Side-chain swaps in a minibinder against a DUF1476 family protein

A tryptophan near the start of the target's chain offers a broad aromatic ring in a largely helical site, with arginines and a lysine nearby. The target is a DUF1476 family protein from Rhizobiaceae, and its partner is an 84-residue helical minibinder. Every structure and change in binding described here is computed, not measured.

Target: MDTWRMVRRNKLVGMWAAQKLGLFGESATAYSNDLARGTLDVKRNDVLAIIRRDFDAAGVVQSREQILSVMTQSWLDAGRKTDSADASDAALVQIARNLQPR

Starting binder: SWNKDMKELARIAGLIGSKKLNKRLVETSLAALDYEKSLERYQKESKTNPGFDARAALADLDAKAKFINDSIKAFRALVKELAQ

Predicted structure:
């Protein structure tokens, strides 16, 4: 279990959701922190359901698939920040090979 | 950077499964993320804003770092208590 990456992912998703809700500054920070505080709490860890509930209440139109896409991108972004040299070296080599011209 | 500490604490918390350890881990994680944000702001503002109070910002960063390090110590102390 990669809790450090999960907390970072949920913070990133939370900041994105706050922007869609029209929250700024400390209000956006508070929203994202509250979302991330639920990471290891089974009553509060369904990030998709929480965001959909809040968007519905605010009249924000975003599809389930759009939210899942943001969650996936945030997971990848969080991985780059939390993975240090031991895993990232192998991944960087593979990415470089995939980008080489044929 | 607390990446190695946070990964270690997360592994320990996952092995034990204590709700109290999990809550401490998440709060410590949020404090570390807040420090990262404050450090980025300090680095940007100190270079681009002549009116930026760098001394106050550095004191704030030091206080946040102390809090995080103390939180890690408290986490480890709780692990030791649970193992007894």
């Amino acid at each position: 279990m990669d809790t450090w990456r999960m907390v970072r992912r949920n913070k990133l998703v939370g900041m994105w959701a706050a922007q869609k809700l029209g929250l700024f500054g400390e209000s956006a920070t508070a929203y994202s922190n509250d979302l991330a505080r639920g990471t290891l709490d089974v009553k509060r860890n369904d990030v998709l359901a929480i965001i959909r509930r809040d968007f519905d209440a605010a009249g924000v139109v975003q599809s389930r698939e759009q939210i899942l896409s943001v969650m996936t991108q945030s997971w990848l972004d969080a991985g780059r920040k939390t993975d240090s040299a031991d895993a990232s070296d192998a991944a960087l080599v593979q990415i470089a090979r995939n980008l080489q011209p044929r | 950077s607390w990446n190695k500490d946070m990964k270690e604490l997360a592994r320990i918390a996952g092995l034990i499964g204590s709700k109290k350890l999990n809550k401490r881990l998440v709060e410590t994680s949020l404090a570390a993320l807040d420090y990262e944000k404050s450090l980025e702001r300090y680095q940007k503002e100190s270079k681009t804003n002549p009116g930026f109070d760098a001394r106050a910002a550095l004191a704030d960063l030091d206080a946040k770092a102390k809090f995080i390090n103390d939180s890690i110590k408290a986490f480890r102390a709780l692990v030791k208590e649970l193992a007894q």

Each round swaps binder residues in the parent sequence, the best design so far.

Problem 1. E27->Q + S29->K alters a salt bridge to target R37 and a serine against target W4 and V7. Does the modelled complex tighten or loosen?

Solution. It loosens greatly in the model, with no reliable pose. The lost charge pair, a lysine crowded against nonpolar groups, or both may be responsible.

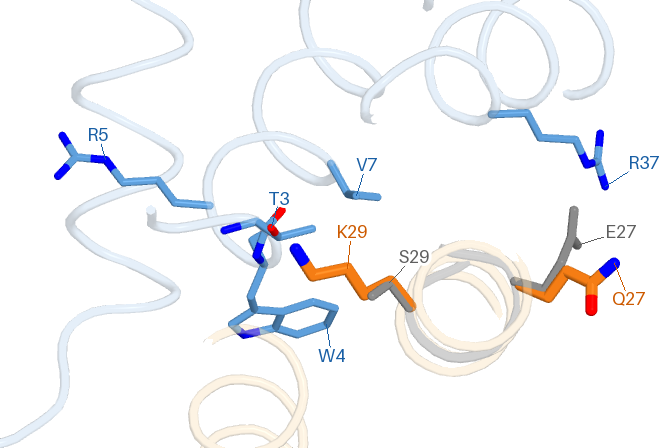
E27->Q + S29->K overlaid on the parent pose, with old side chains gray, new ones orange and target residues, including W4, V7 and R37, blue. Each close-up shows one of several predicted models, with close polar atoms joined by dashes; a bond that most other predictions lack is treated as absent in the text.

Problem 2. L30->E replaces a leucine resting against target V7 and R37. Predict the effect on complex formation.

Solution. Formation is predicted to be strongly disfavoured, and placement becomes uncertain. Despite the nearby arginine, this spot probably needs nonpolar packing.

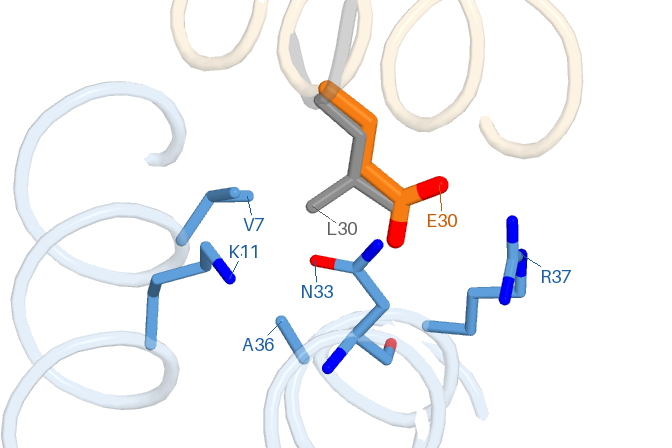
L30->E overlaid on the parent pose near target V7 and R37.

Problem 3. Binder N3 hydrogen-bonds to target W4 and the K81 backbone, while binder L33 touches target W4, R8 and K11. After N3->Y + L33->F, is binding more or less avid?

Solution. Less avid, the model suggests. In a shifted pose, Y3 meets target W4 and T82, while F33 leaves target W4 and reaches L12 and M15. The added packing may not repay the lost hydrogen bonds.

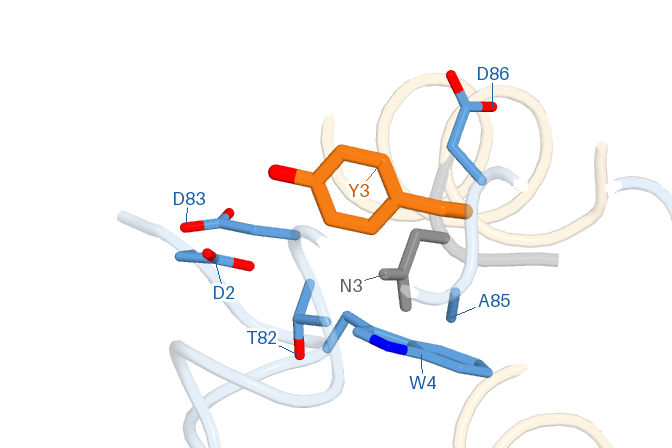
N3->Y near target W4 and T82, with the parent overlaid on the new pose.

Problem 4. N3->W + S29->F puts rings in place of that hydrogen-bonding asparagine and the serine beside target W4 and V7. Does the complex tighten or loosen?

Solution. The modelled complex loosens and shifts. Binder W3 touches target W4 without the old hydrogen bonds, a plausible cost, while F29 adds contact with target T3.

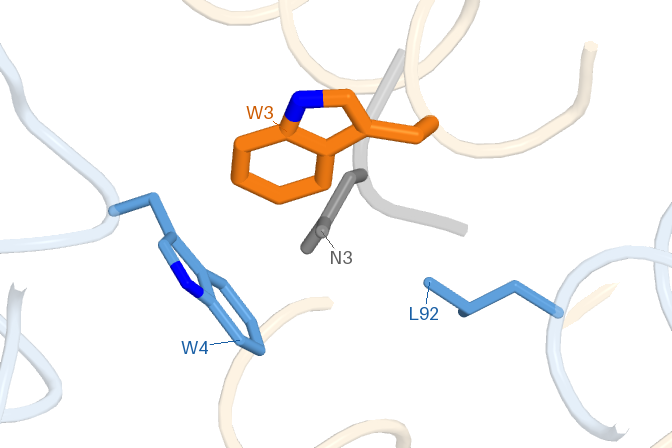
N3->W near target W4 and L92, with the parent overlaid on the new pose.

Problem 5. L25->T + E36->Y changes a leucine touching target T3 and a glutamate paired with target R8. Predict the effect on complex formation.

Solution. It is predicted to be heavily disfavoured, with no dependable arrangement. Losing the salt bridge is a likely cause, though the smaller threonine may contribute.

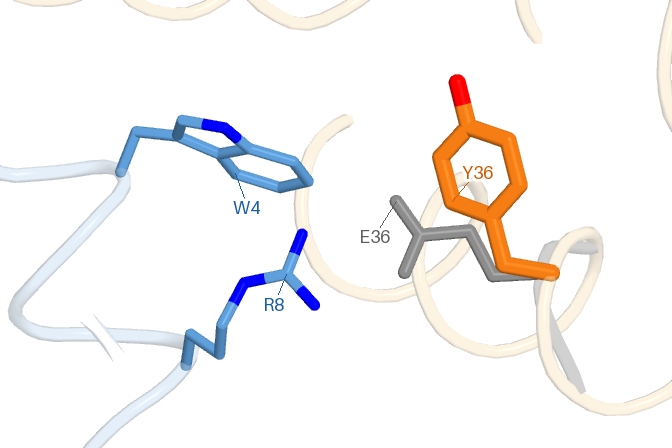
E36->Y overlaid on the parent pose near target W4 and R8.

Problem 6. N3->S + E27->L replaces the hydrogen-bond partner of target W4 and K81 and the charge partner of target R37. Is binding more or less avid?

Solution. Far less avid, by prediction, and no clear pose emerges. Serine may be too short for asparagine's bonds, and leucine cannot form a salt bridge.

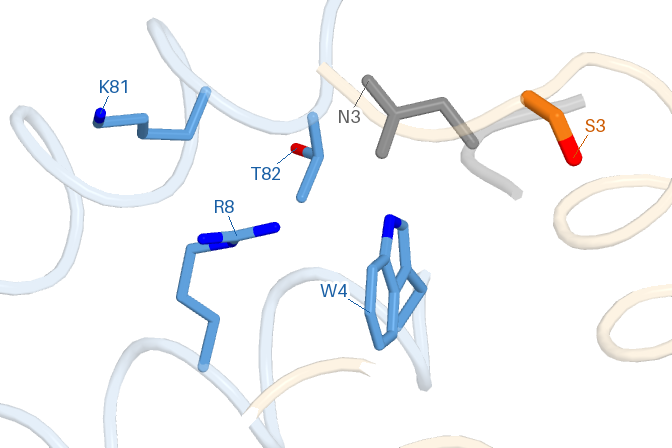
N3->S overlaid on the parent pose near target W4 and K81.

Problem 7. N3->M + V26->F changes the same asparagine and a valine nestled against target R37 and L40. Does the complex tighten or loosen?

Solution. It loosens sharply in the model, leaving the contacts uncertain. Lost hydrogen bonding or crowding by the ring could explain this.

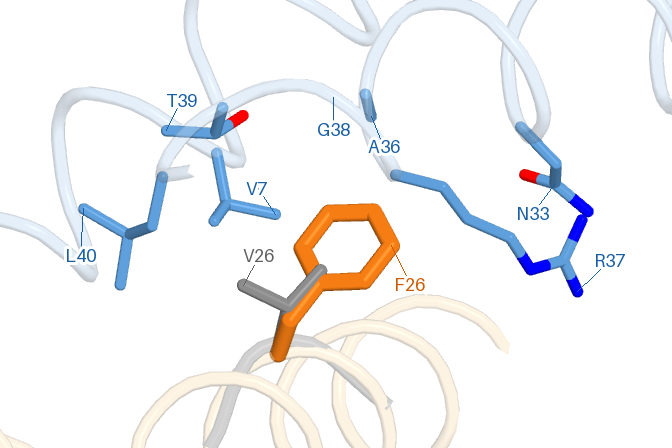
V26->F overlaid on the parent pose near target R37 and L40.

Problem 8. K7->L + E36->A replaces a lysine lying against target T82 and the glutamate paired with target R8. Predict the effect on complex formation.

Solution. It is predicted to be strongly disfavoured, without a trustworthy pose. Alanine's inability to pair with arginine may matter, but the swaps cannot be separated.

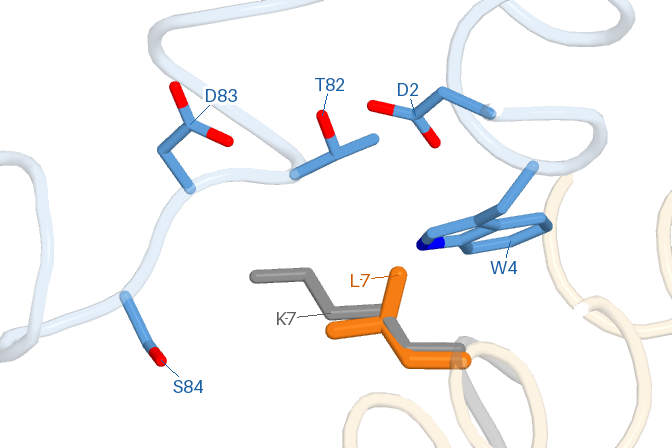
K7->L overlaid on the parent pose near target W4 and T82.

Problem 9. R76->Y changes a helix 3 residue with no lasting target contact. Is binding more or less avid?

Solution. More avid, the model suggests, and the swap enters the parent sequence. Y76 also makes no lasting contact, although binder S1 gains a hydrogen bond to target D89. The contacts offer no direct explanation.

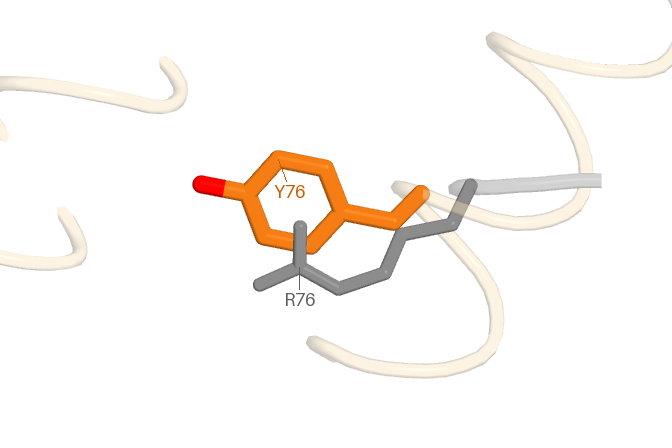
R76->Y, with no target residue close enough to be drawn.

Problem 10. A10->V + V26->W enlarges an alanine grazing target T3 and W4 and the valine against target R37 and L40. Does the complex tighten or loosen?

Solution. The computed complex loosens greatly and lacks a reliable geometry. Either position may have too little room for the added bulk.

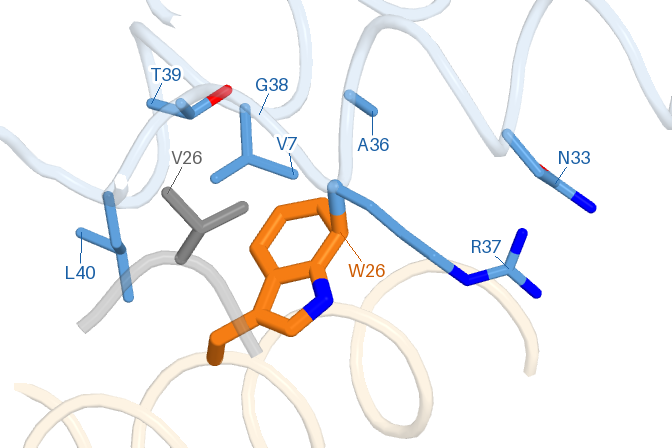
V26->W near target R37 and L40.

Problem 11. E36->Q replaces the salt-bridge partner of target R8 with an amide. Predict the effect on complex formation.

Solution. It is predicted to be strongly disfavoured, with no convincing placement. Glutamine is nearly the same size as glutamate, so this lone swap points to the negative charge as what matters.

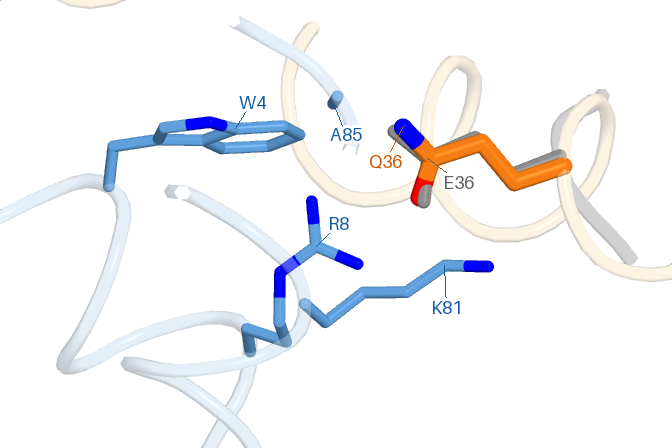
E36->Q overlaid on the parent pose near target R8 and K81.

Problem 12. V26->D + E27->A changes the valine touching target R37 and L40 and the glutamate paired with that arginine. Is binding more or less avid?

Solution. Much less avid in the model, and the pose is unresolved. Moving the acid back one position probably sacrifices nonpolar contact without rebuilding the salt bridge.

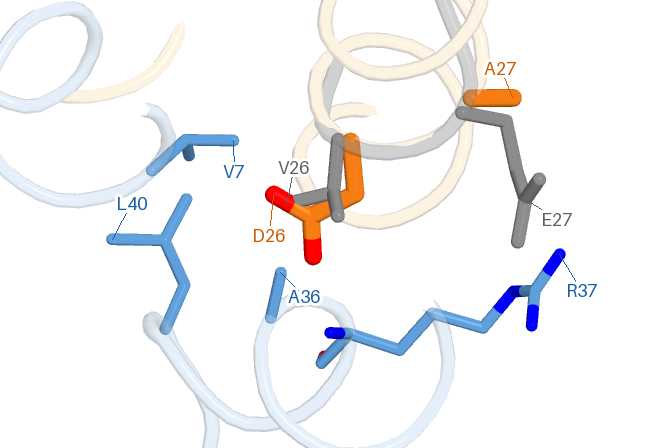
V26->D + E27->A overlaid on the parent pose near target R37 and L40.

Problem 13. N22->Y + S29->F replaces an asparagine against target loop residue L40 and the serine beside target W4 and V7. Does the complex tighten or loosen?

Solution. Neither; predicted binding is about the same, so the parent sequence stays. Y22 still touches target L40, and F29 adds target T3. As the pose shifts, binder N3 trades target D86 for R8, T82 and the K81 backbone, and binder S1 releases target D89. Gains and losses may cancel.

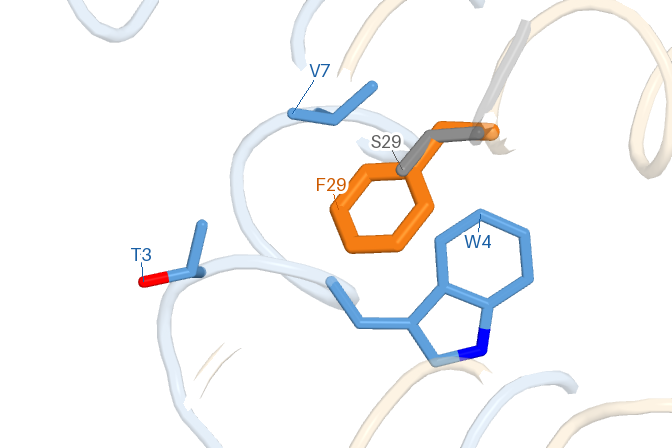
S29->F near target T3, W4 and V7.

Problem 14. A10->L + L33->W enlarges the alanine skimming target T3 and W4 and a leucine now against target W4, V7, R8 and K11. Predict the effect on complex formation.

Solution. It is predicted to be greatly disfavoured, with no credible docking. Either larger side chain could crowd the space around target W4.

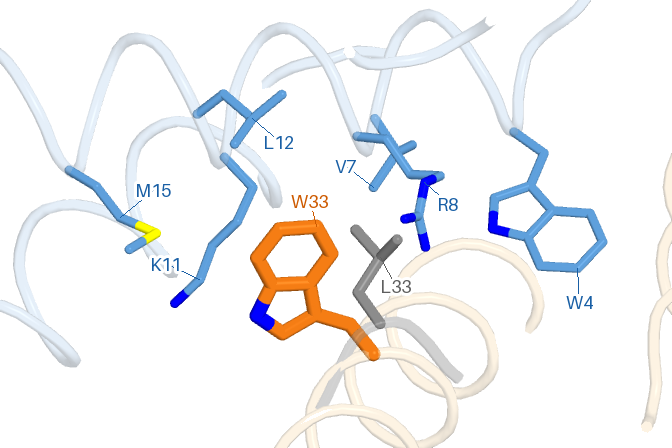
L33->W near target W4, V7, R8 and K11.

Problem 15. M6->F + V26->Y replaces a methionine against target W4 and the valine against target R37 and L40. Is binding more or less avid?

Solution. Far less avid, by prediction, with placement in doubt. Every ring tried at position 26 accompanies a large loss, suggesting limited room, though each comes with a second swap.

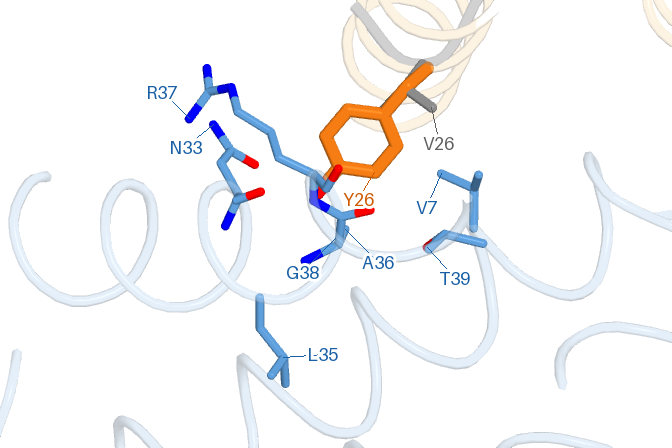
V26->Y overlaid on the parent pose near target A36 and R37.

Problem 16. N22->F + L30->D changes the asparagine touching target L40 and a leucine now against target N33 and R37. Does the complex tighten or loosen?

Solution. It loosens severely in the model, with no settled pose. As in round 2, an acid at position 30 probably disrupts packing, although F22 may share the blame.

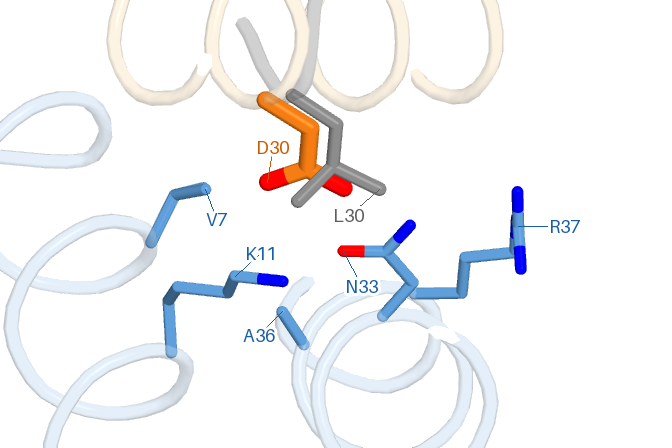
L30->D overlaid on the parent pose near target N33 and R37.

Problem 17. S29->M + V79->A replaces the serine beside target W4 and V7 and a helix 3 valine without persistent target contact. Predict the effect on complex formation.

Solution. It is predicted to be strongly favoured, and both swaps join the parent sequence. M29 spans target T3, W4 and V7, while A79 stays off the interface. Binder N3 and S1 change contacts as in round 13, and binder E40 loses a salt bridge to target K81. Flexible methionine may fit this patch better than serine or a rigid ring, but its share cannot be separated from that of A79.

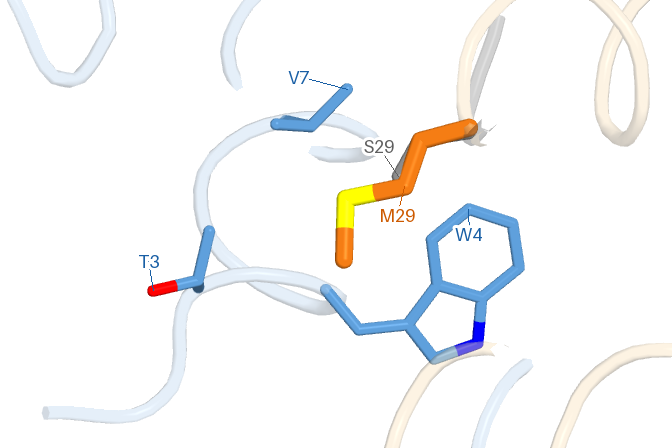
S29->M near target T3, W4 and V7.

Problem 18. N22->Y alone replaces the asparagine against target L40. Is binding more or less avid?

Solution. Less avid, the model suggests. Y22 keeps the contact with target L40, and binder K7 gains one with target T82, so the contacts do not explain the decline.

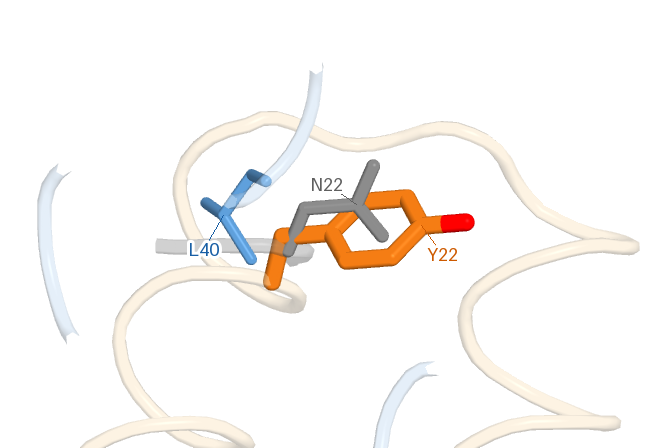
N22->Y beside target L40.

The best design overall carries S29->M + R76->Y + V79->A. It is predicted to bind far better than the starting binder, with a confidently modelled interface.

Final binder: SWNKDMKELARIAGLIGSKKLNKRLVETMLAALDYEKSLERYQKESKTNPGFDARAALADLDAKAKFINDSIKAFYALAKELAQ

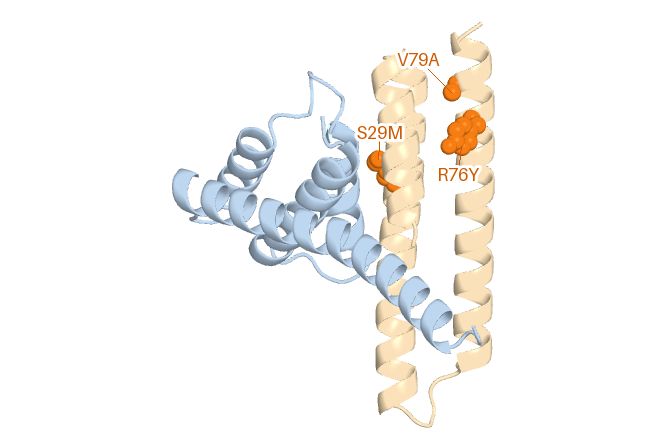
The final complex, with the target pale blue, the binder pale orange and side chains that differ from the start as orange spheres.

The predictions favour a binder that surrounds target W4 and V7 with nonpolar side chains and pairs an acid with each flanking arginine. On the binder, that means M6, M29 and L33 around the tryptophan, compact V26 and nonpolar L30 against target R37, and E36 and E27 paired with target R8 and R37 respectively. Asparagine suits binder position 3, where it hydrogen-bonds to target W4, R8 and the K81 and T82 backbone. Away from the interface, tyrosine is favoured over arginine at position 76, for unclear reasons.

Single swaps argue against neutralising binder E36, placing an acid at position 30 or putting tyrosine at position 22. Paired swaps suggest, less firmly, keeping binder N3 and E27 and avoiding extra bulk at positions 10, 26 and 33.